# Fitting a minibinder to the strands of a carbon-nitrogen hydrolase

A site built from β-strands and loops poses a double chemical problem: a binder must cover nonpolar side chains while giving hydrogen-bond partners to the backbone groups it shields from water. Here that site belonged to a nitrilase-related carbon-nitrogen hydrolase from Gammaproteobacteria, and the binder had 63 residues. All structures and changes in binding were predicted, not measured.

Target sequence: MLRHAGHVLAPAICYESLQASHAEHAAKLGAHVYLASVAKSERGVASAYSHYPMMAKTHSMTVMMANCIGAADNFIGAGLSAIWSSAGELVCSADRFQEALVVYDIRTGEAGVFRLD

Starting binder: MTKLEKAEKVLEKFKPDGDRLIITPKNKVKKNIFVHYVFFNNKLILEVTIDTKKKRFKLKIFN

Computed backbone of the complex, before any changes:
């Protein structure tokens, strides 16, 4: 758990961020925001977009997914980093190709995507 | 200018005393190495390095 200005943040890495038990444990520890750092291809992103809204709603937890962009050996990061509200709604998403900041204000619920040059 | 420095410049456009979490979805640093940064406001709080070939992850926490 990470704590900043009274907010409780639960980091999650790749496959663990898709585990219902990991999200449930984070929620029991009082996490307000679930921070998933992942490396997902297009298929993996589709799976995540099905999974994270349900997890967010179930635990009343904001979910932020940071995904890779670009090709590697047998892997193409499909981007589409995104934020789901604690109600399970997609509030913003970055595109597949352009690097961006994905921003969420924990206090207000405002979100945005700001492209990097 | 590094990616971190570019992100910090963009973050200067926001109120300094907000409660913002910012994720920089990452660039490929090398062929199979990606880095994600997480900021709280203008402070870097988490760095995740991902090796997609070895399927390894490294976390650095900055508290």
């Amino acid at each position: 758990m990470l704590r900043h200005a009274g907010h409780v943040l639960a980091p999650a890495i790749c496959y663990e961020s898709l585990q219902a038990s990991h999200a449930e444990h984070a929620a029991k520890l009082g996490a307000h925001v679930y921070l998933a750092s992942v490396a997902k291809s297009e298929r993996g992103v589709a799976s995540a977009y099905s999974h994270y809204p349900m997890m967010a709603k179930t635990h009343s937890m904001t979910v932020m997914m940071a995904n890779c962009i670009g090709a590697a050996d047998n892997f193409i990061g499909a981007g589409l980093s995104a934020i789901w509200s604690s109600a399970g709604e997609l509030v913003c998403s970055a595109d597949r190709f352009q690097e961006a900041l994905v921003v969420y204000d924990i206090r207000t619920g405002e979100a945005g995507v700001f492209r990097l040059d | 200018m590094t990616k971190l420095e570019k992100a910090e410049k963009v973050l200067e456009k926001f109120k300094p005393d907000g409660d913002r979490l910012i994720i920089t979805p990452k660039n490929k640093v090398k062929k199979n190495i990606f880095v994600h940064y997480v900021f709280f406001n203008n402070k870097l709080i988490l760095e995740v390095t991902i090796d997609t070939k070895k399927k390894r992850f490294k976390l650095k926490i900055f508290n």

The binder's first strand paired with the target strand carrying V102 and Y104, while its helix and other strands covered neighbouring surfaces. Each mutant was compared with the parent, meaning the best design at that point.

## 1. G18S

Binder G18, in a loop, only grazed target R107. Were the binder to take on G18S, the predicted result would be no change in binding. Serine stayed just as peripheral, apparently finding no target partner for its hydroxyl, and the parent was retained.

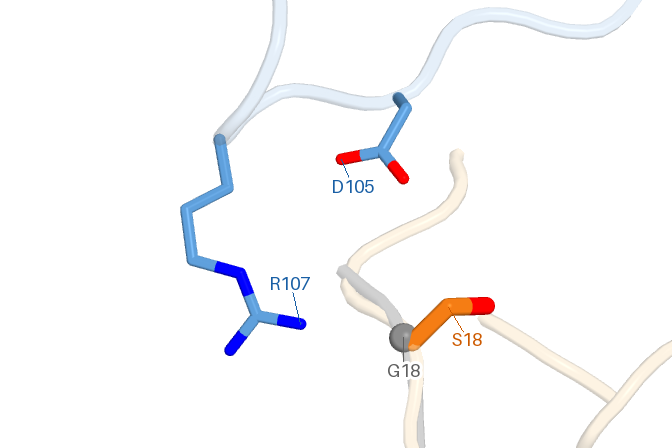
G18S near target D105 and R107, with the old residue gray, the new one orange and target residues blue. Only one of the repeated predictions is pictured each time, with dashes for its possible hydrogen bonds; some don't hold up in repeat predictions, and the text doesn't count them.

## 2. L59I

Binder L59, on the fourth strand, rested against target I13. The predicted call on L59I was no effect on binding, so leucine stayed. Isoleucine also met I13, suggesting that this nonpolar contact tolerated either branching pattern.

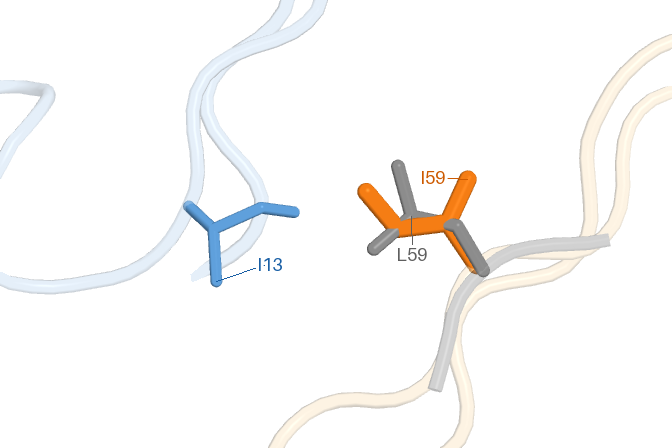
L59I beside target I13.

## 3. I45M

Binder I45, on the third strand, touched target H4. With I45M, the binder was expected to hold the target much as the parent did. Methionine additionally reached target L2 and L9, but contacts elsewhere with target E99 and R107 were lost, perhaps offsetting the gain. The edit was dropped.

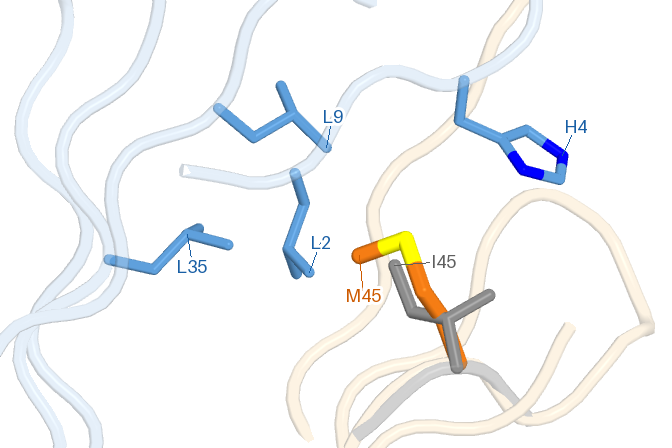
I45M among target L2, H4, L9 and L35.

## 4. I22T

Binder I22, on the first strand, lay against target L101 and V103. Relative to the parent, I22T was predicted to bind better, and it was carried forward.

Threonine kept the same neighbours. Binder I23 gained contact with target V102, and binder I50 with target C14, while contacts to target R107 and S81 lapsed. Threonine retains the β-branching that suits strands, and its smaller size may have let the paired strands settle together.

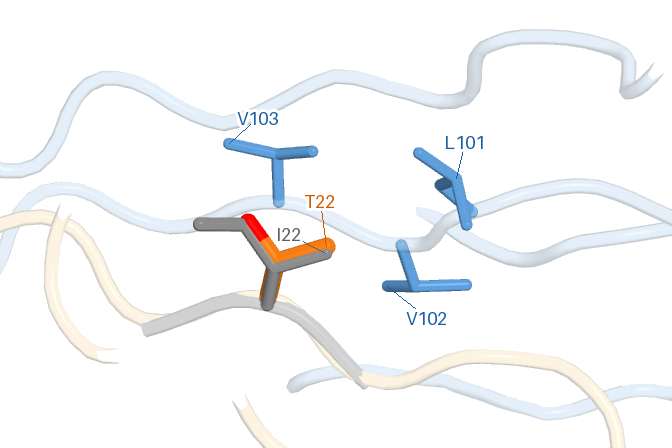
I22T opposite target L101, V102 and V103.

## 5. T22M

The new binder T22 still touched target L101 and V103. Were it to become methionine, the predicted result would be a loss of binding, so threonine stayed. Methionine kept those contacts, but binder L11 lost target L101 and binder I23 lost target V102. With isoleucine also ranking below threonine, the position seemed to prefer a small, polar side chain over a larger hydrophobic one.

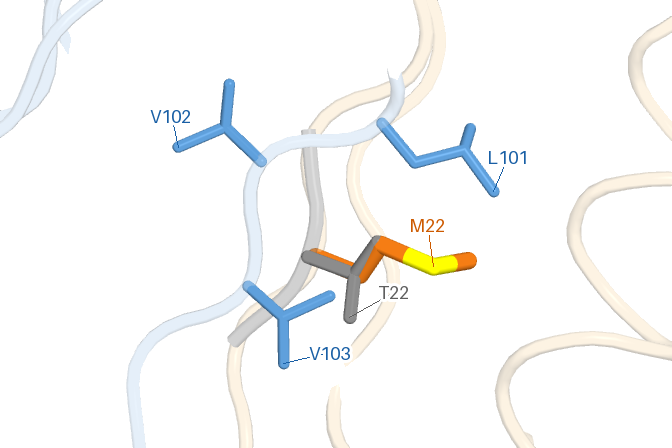
T22M opposite target L101, V102 and V103.

## 6. F40Y

Binder F40, on the second strand, covered target H4, A5 and H7. For F40Y, the prediction was unchanged binding. Tyrosine lost H7, while binder D19 gained a hydrogen bond to the backbone of target R107, possibly an even trade. Phenylalanine remained.

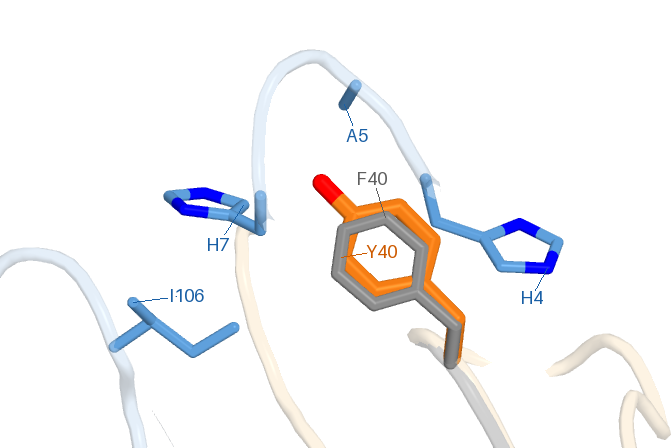
F40Y near target H4, A5, H7 and I106.

## 7. K26L

In the parent, binder loop residue K26 hydrogen-bonded to target S37 and lay against target V38, N67 and C68. With K26L, the binder was predicted to hold the target far more tightly, and this mutant became the parent.

Leucine gave up the S37 bond but kept the other neighbours, added target A66 and formed a backbone-to-backbone hydrogen bond with N67. Removing water from a charged lysine is costly, so a neutral side chain plausibly let this loop approach more easily.

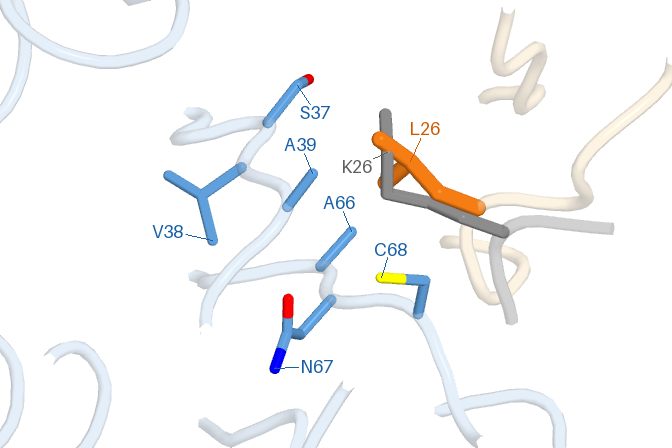
K26L among target S37, V38, A39, A66, N67 and C68.

## 8. P25Q

Binder P25, at the end of the first strand, touched target E99 and L116. Relative to the parent, P25Q was modelled as binding better, and it was kept.

Glutamine nestled against target I69, G79 and S81, hydrogen-bonding to the backbones of target L80, S81, D95 and Q98 and to the S81 side chain. Its own backbone paired with target A100. Binder L26 also shifted, leaving target A66, meeting E99 and moving its backbone bond from N67 to I69. Proline has neither a backbone NH nor a polar side chain; supplying both probably explained the gain.

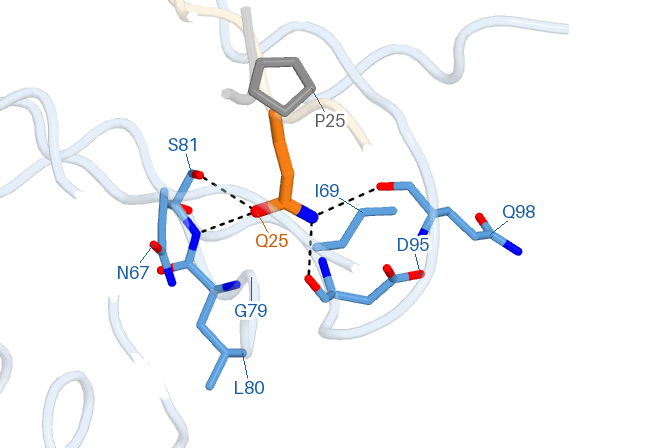
P25Q among target I69, G79, L80, S81, D95 and Q98.

## 9. K28F

Binder loop residue K28 hydrogen-bonded to the backbone of target A71. Were the binder to adopt K28F, no change in binding would be expected. Phenylalanine merely brushed target I69 and A71, suggesting that the lost bond had contributed little. Lysine stayed.

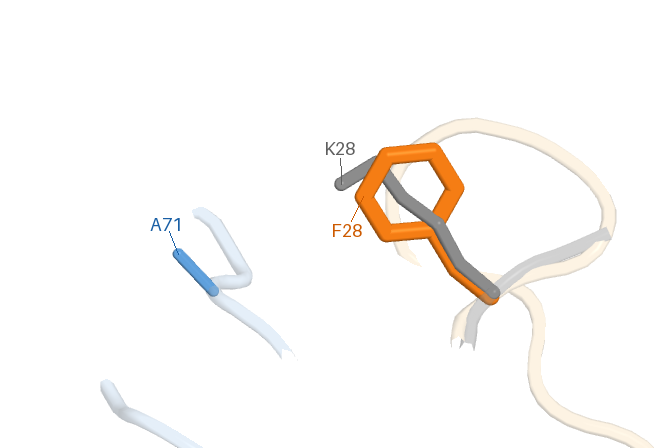
K28F beside target A71.

## 10. Q25Y

Binder Q25 held the hydrogen-bond network involving target L80, S81, D95, Q98 and A100. The predicted call on Q25Y was greatly reduced binding, so glutamine stayed.

Tyrosine touched target I69 and E99 but made none of those bonds, and binder L26 lost its backbone pairing with I69. The bulky ring probably could not fit where the slender amide had. Like proline, it left the network unmade.

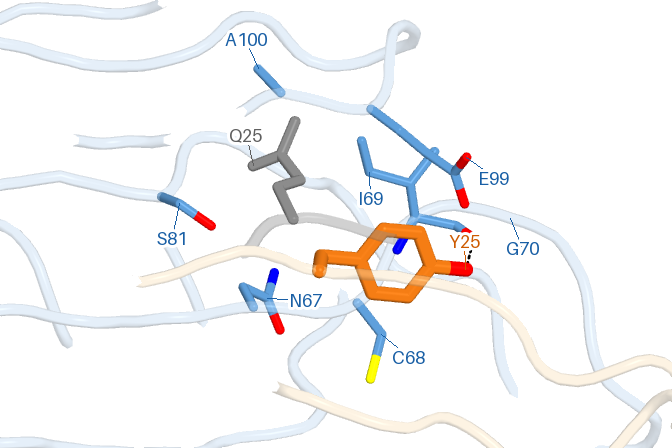
Q25Y near target I69, S81, E99 and A100.

## 11. I23V

Binder I23, on the first strand, contacted target M64, A66 and V102. With I23V, computed binding roughly matched the parent's, and the edit was set aside. Valine lost the packing against V102 but preserved the backbone bond to it and the contacts with M64 and A66, which apparently sufficed.

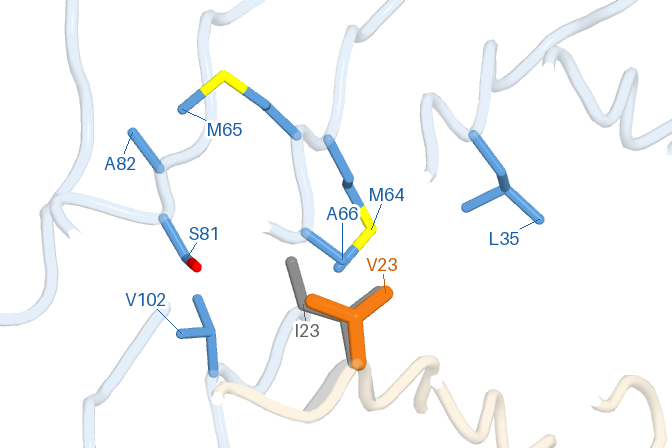
I23V near target M64, A66 and V102.

## 12. D19N

Binder loop residue D19 formed a salt bridge with target R107 and hydrogen bonds with target H7 and the I106 backbone. Relative to the parent, D19N was predicted to bind about the same. Asparagine kept the hydrogen bonds without the salt bridge, suggesting that the charge was dispensable. Aspartate remained.

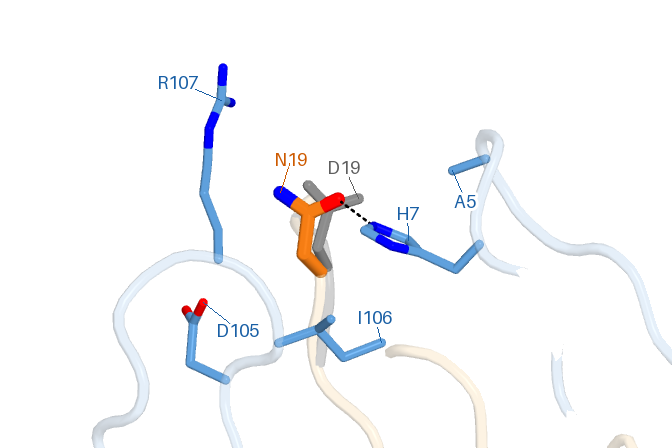
D19N near target H7, I106 and R107.

## 13. F62L

Binder F62, on the fourth strand, scarcely reached target H4. Were it replaced by leucine, the computed result would be unchanged binding. Leucine made no consistent target contact, so there had probably been little to lose. The parent stood.

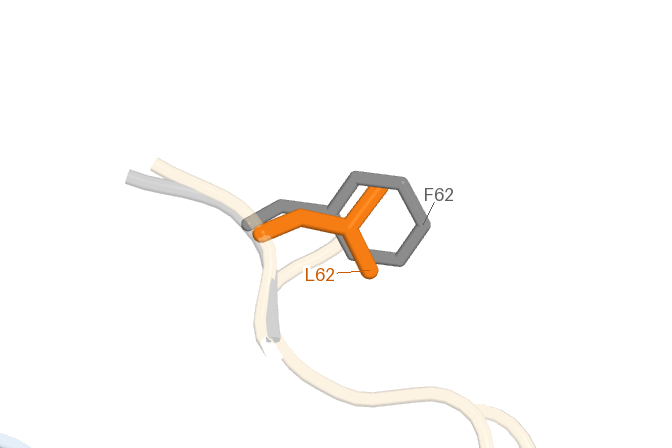
F62L, with no target residue close enough to be drawn.

## 14. F57Y

Binder F57, also on the fourth strand, leaned on target I13. The prediction for F57Y was no effect on binding, and phenylalanine stayed. Tyrosine's ring made the same contact, and its hydroxyl appeared to add nothing.

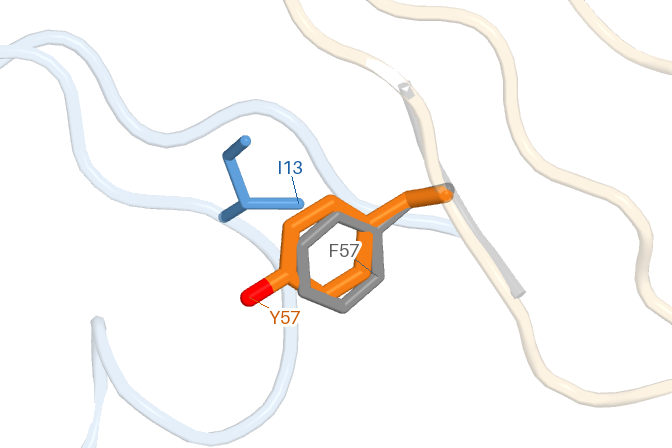
F57Y beside target I13.

## 15. L21V

Binder L21, on the first strand, sat among target L9, V33, M64 and I106, its backbone paired with target Y104. With L21V, the binder was expected to bind like the parent. Valine lost only V33, and a new contact between binder V38 and target L35 may have compensated. Leucine was retained.

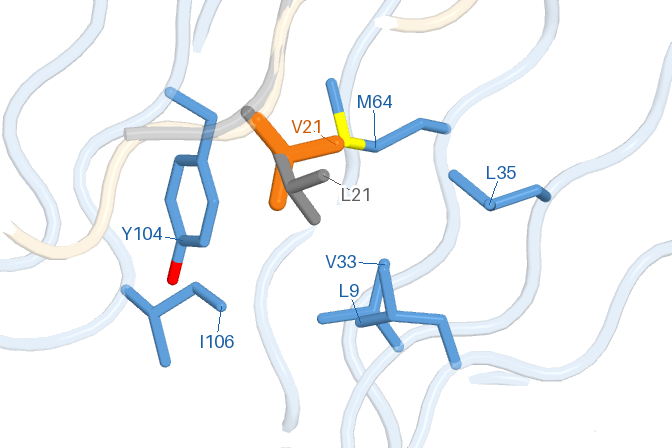
L21V among target L9, V33, L35, M64, Y104 and I106.

## 16. T52V

Binder loop residue T52 rested on target F75. Relative to the parent, T52V was modelled as binding about equally, and it was not kept. Similarly shaped valine also met F75, implying that the contact did not need a hydroxyl.

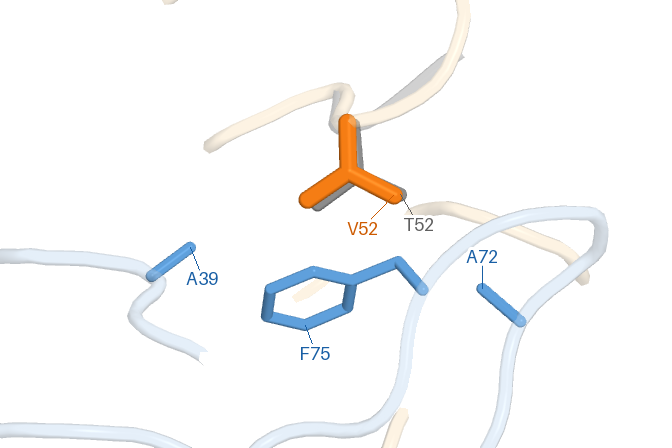
T52V near target A39, A72 and F75.

## 17. N27K

Binder loop residue N27 touched target I69 and E99, bonding to the latter through its own backbone. Were the binder to take on N27K, predicted binding would be unchanged. Lysine preserved these contacts but formed no salt bridge with E99, and binder K31 lost its bridge to target D73. The backbone may have mattered more here than the side chain. Asparagine stayed.

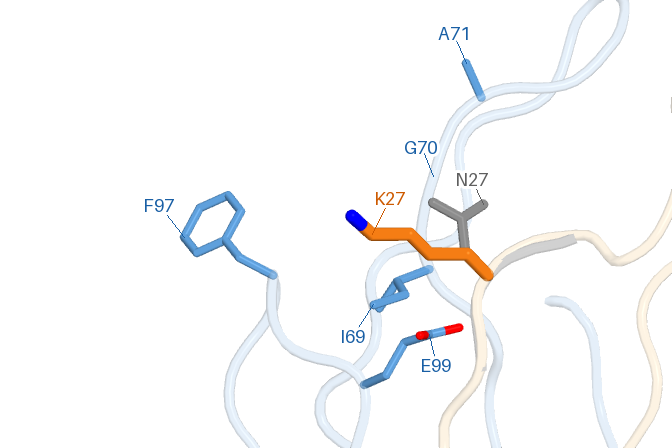
N27K near target I69, A71 and E99.

## The resulting design and what the target wants

The best design carried I22T/P25Q/K26L. It was predicted to bind far better than the start, with a confidently modelled interface.

Final binder: MTKLEKAEKVLEKFKPDGDRLTITQLNKVKKNIFVHYVFFNNKLILEVTIDTKKKRFKLKIFN

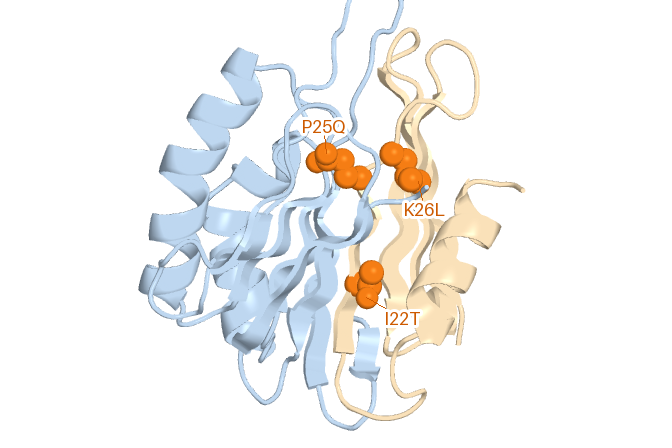
The final complex, with the target pale blue, the binder pale orange and side chains differing from the start as orange spheres.

The predictions favored an interface built on the binder's first strand and the following loop, with positions 21, 23, 25 and 26 pairing with the target backbone. They favored small, polar threonine at 22, glutamine at 25 to bond with the target's loops, and uncharged leucine at 26. At 21 and 23, aliphatic side chains covered the nonpolar patch around target M64, and valine was tolerated at either.

Farther out, binder F34, F40, F57 and L59 provided further cover, but the peripheral edits tried brought no predicted gain. The choices to avoid, by these predictions, were larger hydrophobic residues at 22, proline or tyrosine at 25, and lysine at 26.